A binder for this site on the MmgE/PrpD family protein from Cryptosporangium has to cover exposed aromatic and aliphatic side chains while accommodating the charged ones scattered among them. Burying the first kind pays, whereas burying an unpartnered charge is costly.

The target sequence was: MTPSSPYGPASFAEVYPDVVAAGSLATALGRAAADAGLDLGEIQAADPMVVLEWAEVRSVTPEGRPLWVRTTPFERVFGIDGRSHDGQRLRGGTSDLTEVARAAAAWRSGATFEEIRRAAAFLLP

The starting nanobody was: QVQLVESGGGLVQAGGSLRLSCAASGFIDDIWFTHWYRQAPGKEREWVAAILIIRGSTHYADSVKGRFTISRDNAKNTVYLQMNSLKPEDTAVYYCNVDITVFPGRVEYYWGQGTQVTVSA

Folding the sequences together gives this model.
């Protein structure tokens, strides 16, 4: 059984107006990156059925796991989940897509886990 | 993958307090949210509270705001529901539930077996 939607939180459009306006999380993230002068390469919906809720930033290596980006319910938080070049789990959440873009750019540059965390303090240790 | 065990339920008089626990084991690093739900006899299961694990932020149904507090003990992988100022209408089986993402677009939910809370007038 899938849990019912939580009571009380604002609608998706109220929490994530920029994502709705962009038409997808991938496009919203790409706009935030471009505004910050960052190149994240190809950003795709993780699944065409969930374009508002999920996006992938491709690894610079063809066999590498992508960096996953998601919206979360209840409040404006973008979660990320991935793995640094040196093998550490990248996980955290922030209300600011520019911070997500900075983390993704550092990750794509081949930075170590500690270097990425210095650029993106929202990431869990 | 994840096992959840609730405890702390019982019988209490109106105005009283109880603290429920939800202990998680298994692949707990993939948990995004822990929720509490409740189900009274003859009613649909209703959401009570949630905590976002990566940020610690908390959310409550209007019916429990100000009376219930969800919290997490990082060292014990346990989420608590502190229930104060209990009312007879809080009587229900309380379930914890976790939200785990298997891959993008697919969220799996794991449930505990529940713990009974009975609030007498």
């Amino acid at each position: 059984m899938t849990p019912s939607s939580p009571y009380g939180p604002a609608s998706f459009a109220e929490v994530y107006p920029d994502v709705v306006a962009a038409g997808s999380l991938a496009t919203a993230l790409g706009r935030a990156a471009a505004d910050a002068g960052l190149d994240l390469g190809e950003i795709q919906a993780a699944d065409p059925m969930v374009v508002l809720e999920w996006a992938e930033v491709r690894s610079v290596t063809p066999e590498g796991r992508p960096l996953w980006v998601r919206t979360t319910p209840f409040e404006r938080v973008f979660g990320i989940d991935g793995r640094s070049h040196d093998g550490q789990r990248l996980r955290g959440g922030t209300s600011d897509l520019t911070e997500v873009a900075r983390a993704a750019a550092a990750w794509r540059s081949g930075a170590t886990f500690e270097e990425i965390r210095r650029a993106a303090a929202f990431l869990l240790p | 993958q994840v096992q959840l065990v609730e405890s702390g339920g019982g019988l209490v008089q109106a105005g009283g307090s109880l603290r429920l626990s939800c202990a998680a084991s298994g692949f707990i690093d993939d948990i995004w949210f822990t929720h509490w739900y409740r189900q009274a006899p003859g009613k649909e299961r209703e959401w009570v509270a949630a905590i976002l694990i990566i940020r610690g932020s908390t959310h409550y149904a209007d019916s429990v705001k100000g009376r219930f507090t969800i919290s997490r003990d990082n060292a014990k992988n346990t989420v608590y529901l502190q229930m104060n100022s209990l009312k007879p209408e809080d009587t229900a089986v309380y379930y914890c539930n976790v939200d785990i993402t298997v891959f993008p677009g697919r969220v799996e939910y794991y449930w505990g077996q529940g713990t009974q809370v009975t609030v007498s007038a």

Every structure and outcome here came from comparing computed models, and none was measured. Nanobody numbering is sequential, and substitutions always refer to the binder.

At the start, the binder's Phe33, His35, Trp47, Ala50 and His59 surrounded the target's Phe74. CDR2 lay against the target's Val77, CDR3 covered its Trp54 and Trp68, and the binder's Asp30 paired with its Arg89.

The first step combined Leu52Val and Arg55Ile, both at CDR2 residues resting on the target's Val77, with Pro104Leu, at a CDR3 proline against its Ala46, Trp54 and Trp68. What came of introducing them was a decline in predicted binding. The pose shifted, Leu104 left both tryptophans, and CDR1 lost its bonds to the target's Arg89 and Arg91. The rigid proline may have been holding the loop in place.

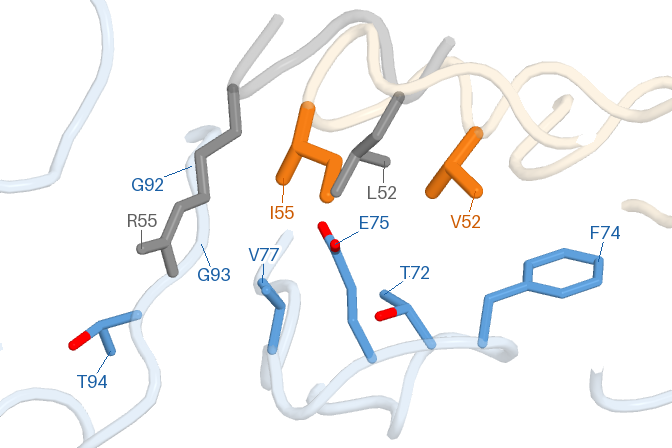
Arg55Ile and Leu52Val near the target's Thr72, Phe74 and Val77, with old side chains gray, new ones orange and target residues blue. Throughout, dashed lines are the polar contacts of just the one model drawn; some don't hold up in repeat predictions, and the text doesn't count them.

Next, Arg55Met and Pro104Met revisited two of those sites, while Asn97Glu altered a residue grazing the target's Pro3. On assessment, this binder was predicted to underperform the starting design. Met55 added the target's Gly93, but Met104 made only glancing contacts and the framework left Pro3. A flexible chain seemed a poor replacement for the proline ring.

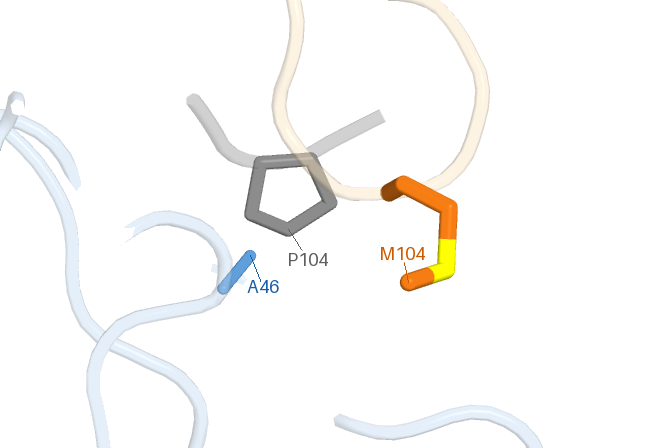
Pro104Met near the target's Ala46, with the old binder laid onto the new pose.

Asp99Trp then replaced a residue with no steady partner, alongside Pro104Leu and Gly105Ile, the glycine having brushed the target's Val50 and Trp54. With these applied, predicted binding weakened sharply. No reliable pose emerged, so crowding of CDR3 by three larger side chains is only a guess.

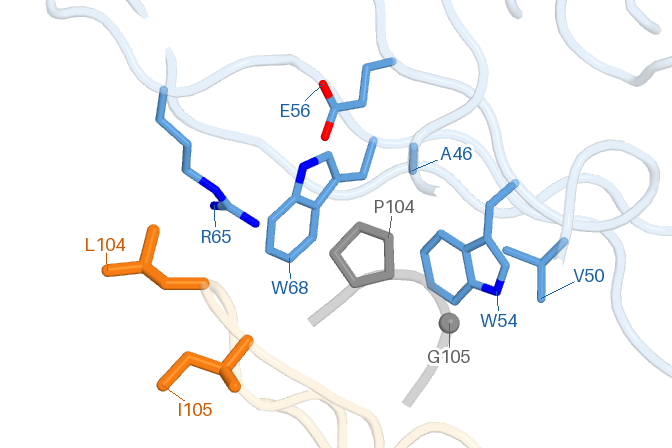
Pro104Leu and Gly105Ile laid onto the earlier pose, near the target's Val50, Trp54 and Trp68.

The following step made Arg55Val beside the target's Val77, Gly105Pro near its Val50 and Trp54, and Tyr109His at a tyrosine lying on its Thr2 and Pro3. In a word, the prediction was better, and all three entered the best design so far. Val55 packed on the target's Val77 and Gly93, and Pro105 on its Asp47 and Val50, while His109 had no steady partner. Compact nonpolar packing and a stiffer loop were plausible contributors.

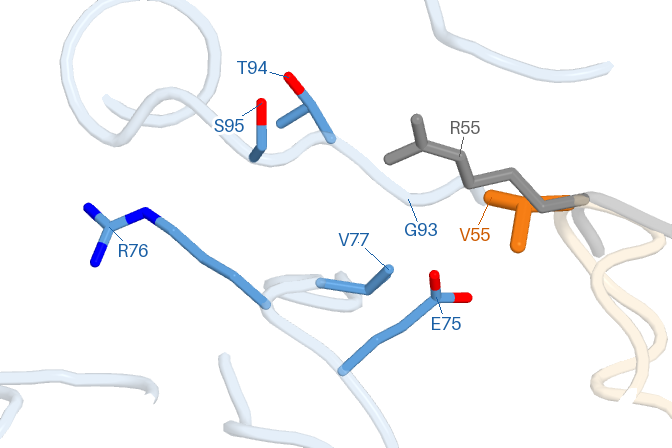
Arg55Val near the target's Glu75, Val77 and Gly93.

Ile54Asn changed a residue covering the target's Gly92, Gly93 and Leu124, while Phe103Leu and Pro104Phe changed two that shared its Trp68. They yielded a binder expected to grip far less firmly. The model found no trustworthy pose, though a polar amide on a nonpolar patch and the loss of the proline were both suspects.

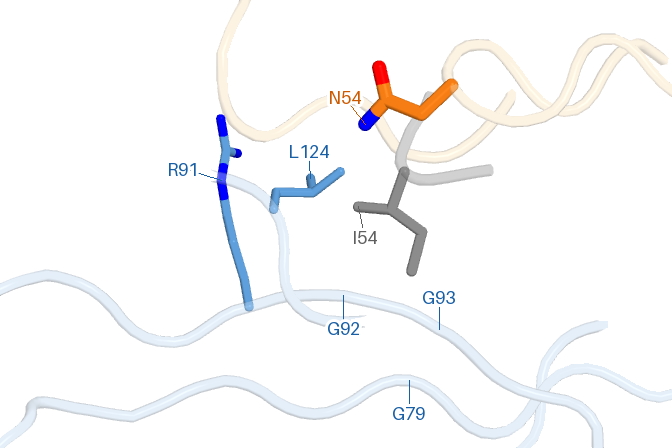
Ile54Asn near the target's Gly92, Gly93 and Leu124.

Leu52Asn, at the leucine on the target's Val77, came with Asp99Glu, at the unpartnered aspartate. Placed in the best design so far, they shifted predicted binding favorably and were kept. Asn52 only skimmed the target's Thr72 and Val77, but Glu99 formed a salt bridge with its Arg70. The extra methylene probably gave the carboxylate the reach it needed, although neither substitution was tried alone.

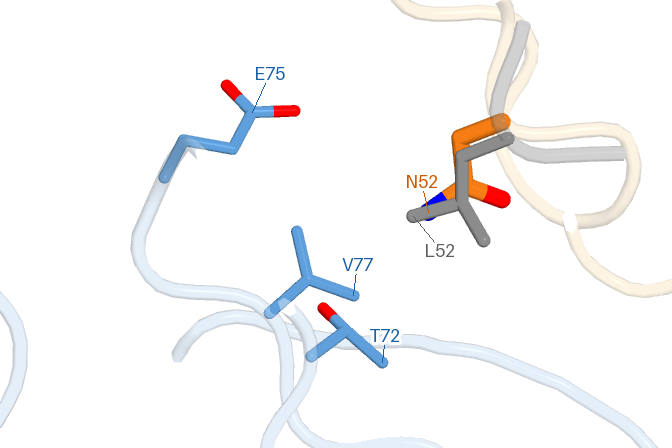
Leu52Asn near the target's Thr72, Glu75 and Val77.

Asn52His next enlarged that lightly touching asparagine, and Phe103Tyr added a hydroxyl to the ring on the target's Trp68. Introducing them brought a steep fall in predicted binding. Both residues kept their partners, and only the binder's His109 lost a contact, with the target's Thr2. The contacts did not explain so large an effect.

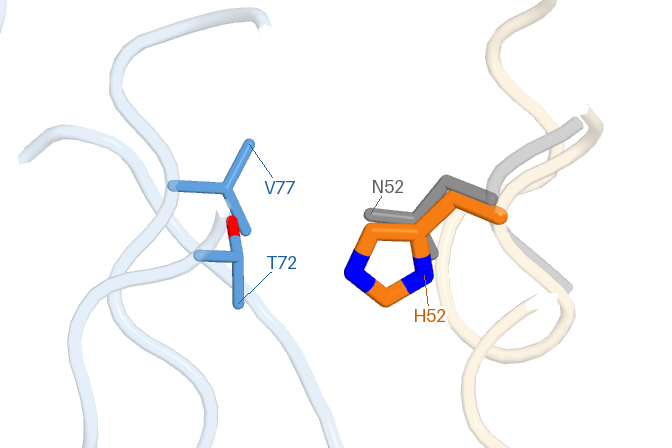
Asn52His near the target's Thr72 and Val77.

Asp29Trp changed a CDR1 residue whose backbone bonded to the target's Arg91, Val55Thr the valine on its Val77 and Gly93, and Thr101Trp a threonine touching its Trp54 and Arg70. This binder was predicted to fall far short of the best design so far. The backbone bond survived and Trp101 reached the target's Gly79, but its hydrogen bond to Arg70 was gone and Thr55 left Val77. Added bulk apparently did not compensate.

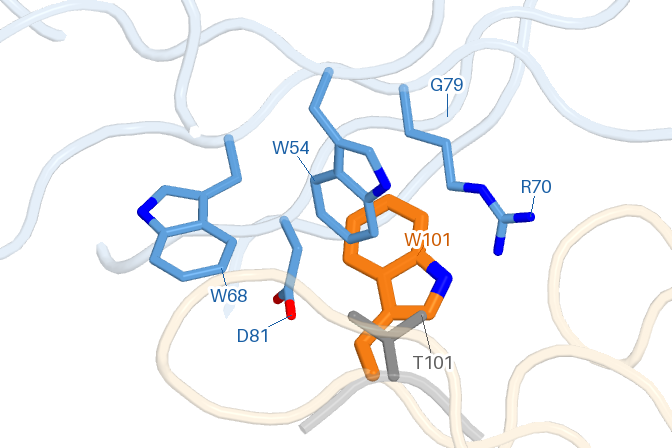
Thr101Trp near the target's Trp54, Arg70 and Gly79.

Asn52Gln and Val55Leu lengthened two residues beside the target's Val77, and Val102Ile lengthened one with no steady partner. Once they were applied, modelled binding weakened greatly. Gln52 lost touch with the target, Leu55 gave up its Gly93, and Ile102 gained nothing, suggesting that these longer chains fitted CDR2 poorly.

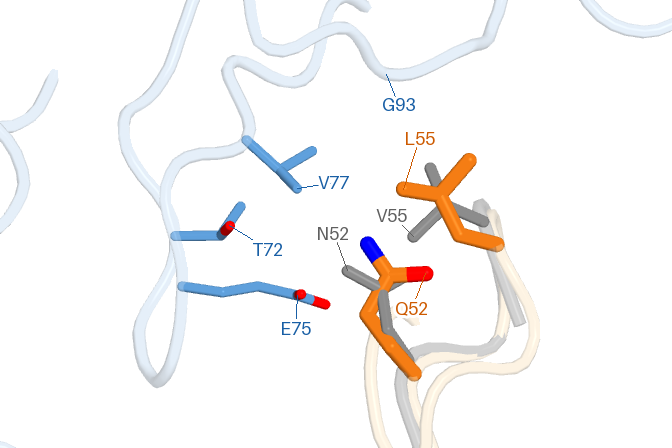
Val55Leu and Asn52Gln near the target's Thr72, Val77 and Gly93.

Ile54Val and Val55Ile exchanged the side chains lying over the target's strands from Val77 to Leu124, while Pro105Gly removed a proline then grazing its Trp54. The predicted verdict was worse. Both CDR2 residues kept their partners, but the binder's Glu99 lost its bridge to the target's Arg70, perhaps because glycine loosened CDR3.

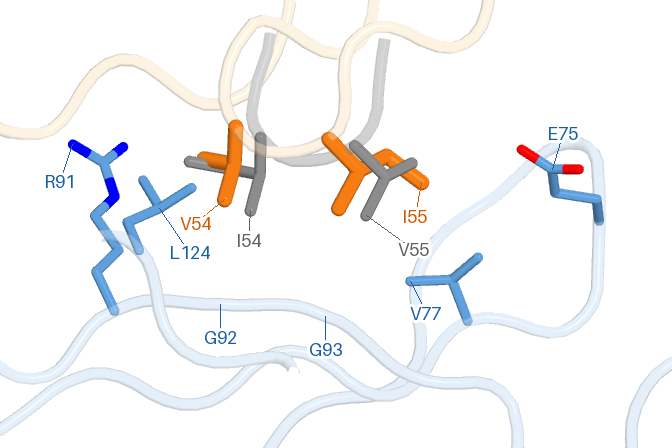
Ile54Val and Val55Ile near the target's Val77, Gly92 and Leu124.

Ile54Pro replaced the isoleucine on the target's Arg91, Gly92 and Leu124, and Asn97Tyr a residue without steady contact. The resulting binder was expected to hold much less firmly. Pro54 scarcely met the target, neighboring Val55 lost both partners, and Tyr97 found none. Proline probably distorted the tip of CDR2.

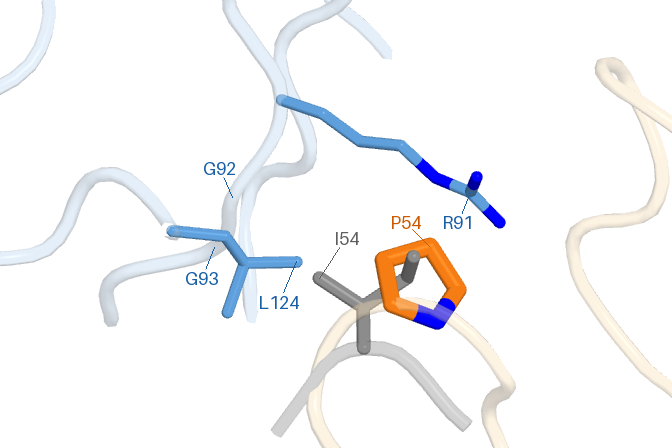
Ile54Pro near the target's Arg91, Gly92 and Leu124.

Asp30Gln neutralized a residue paired with the target's Arg89 but also close to its like-charged Asp81. With it came Val55Thr, over the target's Val77 and Gly93, and Val107Leu, at a valine skimming its Trp54. Together they shifted predicted binding unfavorably. Leu107 packed on Trp54, but the salt bridge vanished and Thr55 left Gly93. The bridge may have been worth more than relief from the repulsion.

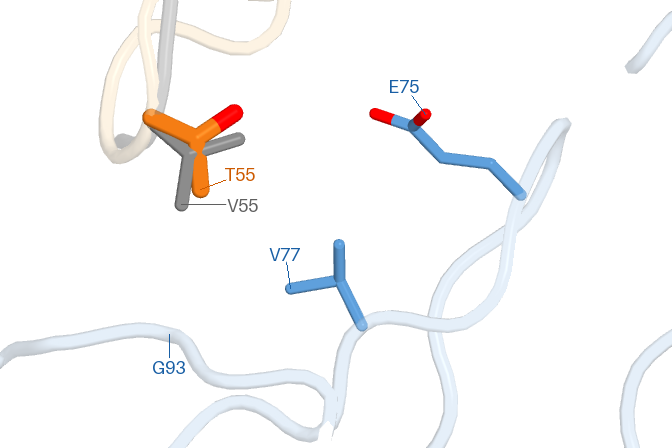
Val55Thr near the target's Glu75, Val77 and Gly93.

Val55His changed the same valine, joined by Asn97Tyr at the unpartnered asparagine and His109Ile at a histidine by then resting on the target's Thr2 and Pro3. What followed was a large decline in predicted binding. His55 hydrogen-bonded to the target's Glu75 and Tyr97 reached its Pro3, but Gly93 was uncovered, Ile109 had no steady contact, and the bridge to Arg70 broke. The losses seemingly outweighed the gains.

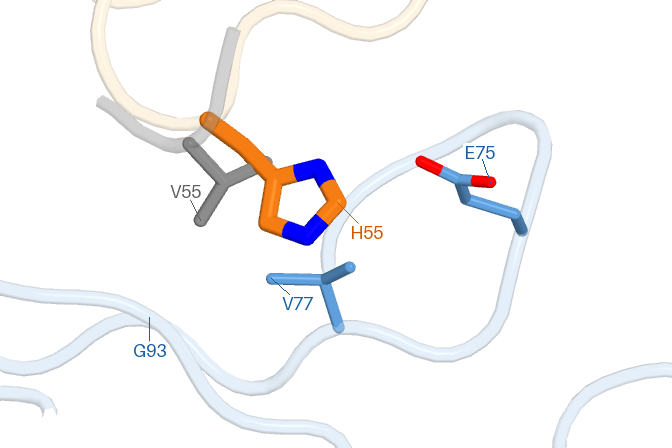
Val55His near the target's Glu75, Val77 and Gly93.

Within CDR3, Val102Arg replaced an unpartnered valine, Phe103Glu the ring on the target's Trp68, and Val107Ile the valine skimming its Trp54. This binder was predicted to outperform the best design so far, and all three were carried forward. Arg102 brushed the target's Arg65, Ile107 brushed its Trp54 and Arg70, and Glu103 had no steady partner. These contacts did not account for the gain, but they suggested that the aromatic ring was dispensable.

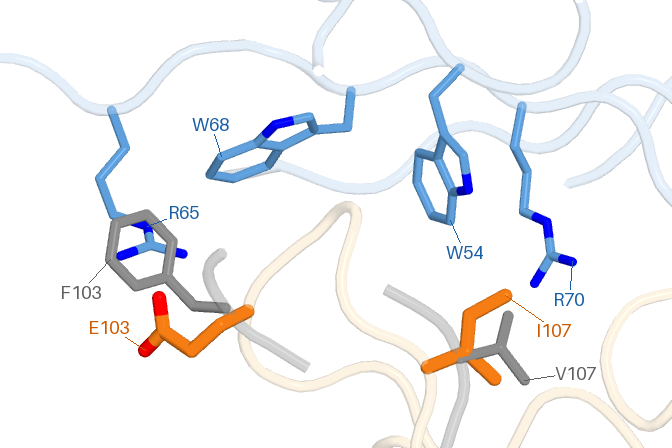
Val107Ile and Phe103Glu near the target's Trp54, Arg65, Trp68 and Arg70.

Asp29Ser and Ile31Thr altered two residues touching the target's Arg91, and Pro105Leu a proline now seated on its Ala46, Val50 and Trp54. With these in place, binding was expected to weaken. Both Ser29 and Thr31 made backbone bonds to Arg91, but Leu105 merely grazed Trp54, so lost proline packing was the likeliest cause.

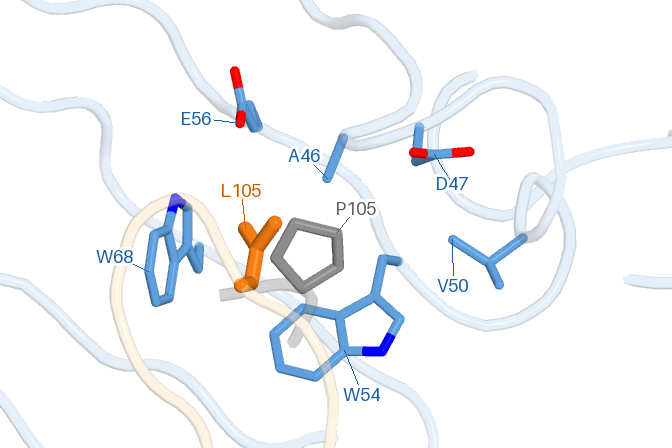
Pro105Leu near the target's Ala46, Val50 and Trp54.

Asp29Gln revisited the residue bonded to the target's Arg91, with Arg102Lys near its Arg65 and Pro104Leu on its Trp54 and Trp68. Summed up, the prediction was worse. Gln29 and Leu104 kept their partners, Lys102 had none, and the binder's Pro105 traded the target's Ala46 for Asp47. Such small changes hinted that loop shape mattered beyond contact alone.

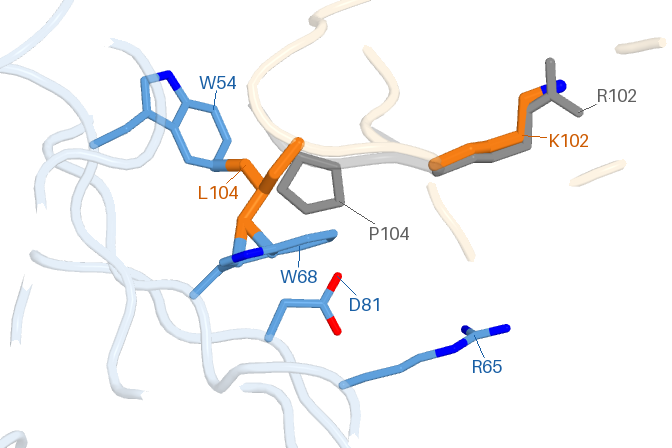
Pro104Leu and Arg102Lys near the target's Trp54, Arg65 and Trp68.

Val55Tyr and Arg102Tyr put aromatic rings in place of the valine on the target's Val77 and Gly93 and the arginine brushing its Arg65. They gave a binder predicted to grip far less firmly. Tyr55 kept both partners and Tyr102 had none, leaving the size of the loss unexplained.

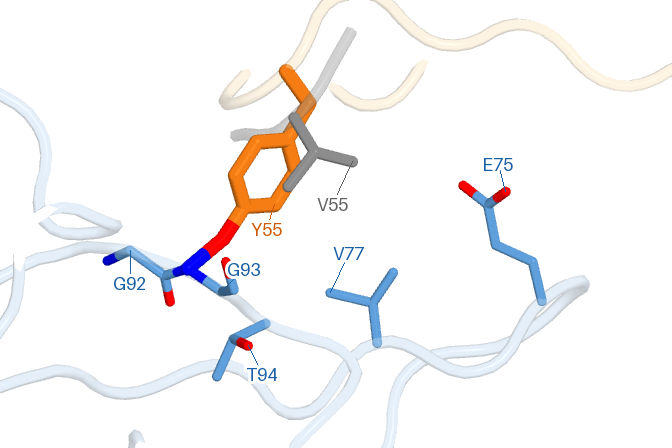
Val55Tyr near the target's Glu75, Val77 and Gly93.

The best design overall carried Leu52Asn, Arg55Val, Asp99Glu, Val102Arg, Phe103Glu, Gly105Pro, Val107Ile and Tyr109His. It was predicted to bind far better than the start, with a confidently modelled interface.

Its sequence was: QVQLVESGGGLVQAGGSLRLSCAASGFIDDIWFTHWYRQAPGKEREWVAAINIIVGSTHYADSVKGRFTISRDNAKNTVYLQMNSLKPEDTAVYYCNVEITREPPRIEHYWGQGTQVTVSA

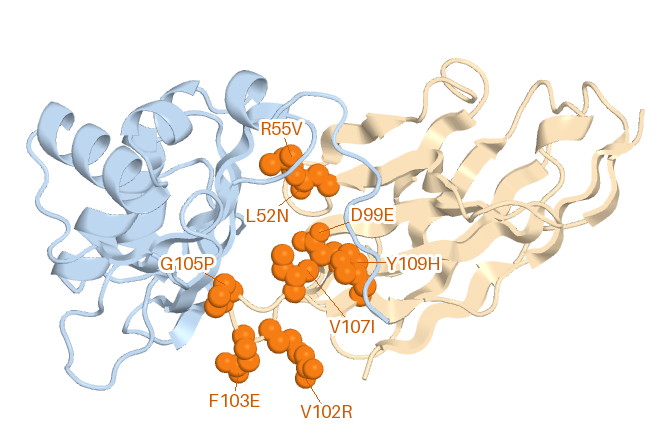
The final complex, with the target pale blue, the binder pale orange and side chains that differ from the start as orange spheres.

Because substitutions came in groups, the lessons for single positions remain inferences. The predictions favor keeping the binder's largely aromatic cradle around the target's Phe74, which was never varied, and its Trp32 against Arg70 and Gly79. They favor branched nonpolar side chains in CDR2, with Ile54 over the target's Gly92 and Leu124 and a small Val55 over its Val77 and Gly93. In CDR3 they favor prolines at 104 and 105 against the target's Trp54, Trp68, Ala46 and Val50. Carboxylates at binder positions 30 and 99 suit the target's Arg89 and Arg70. The changes to avoid are replacing either proline, enlarging Asn52 or Val55, and putting a polar residue or proline at position 54.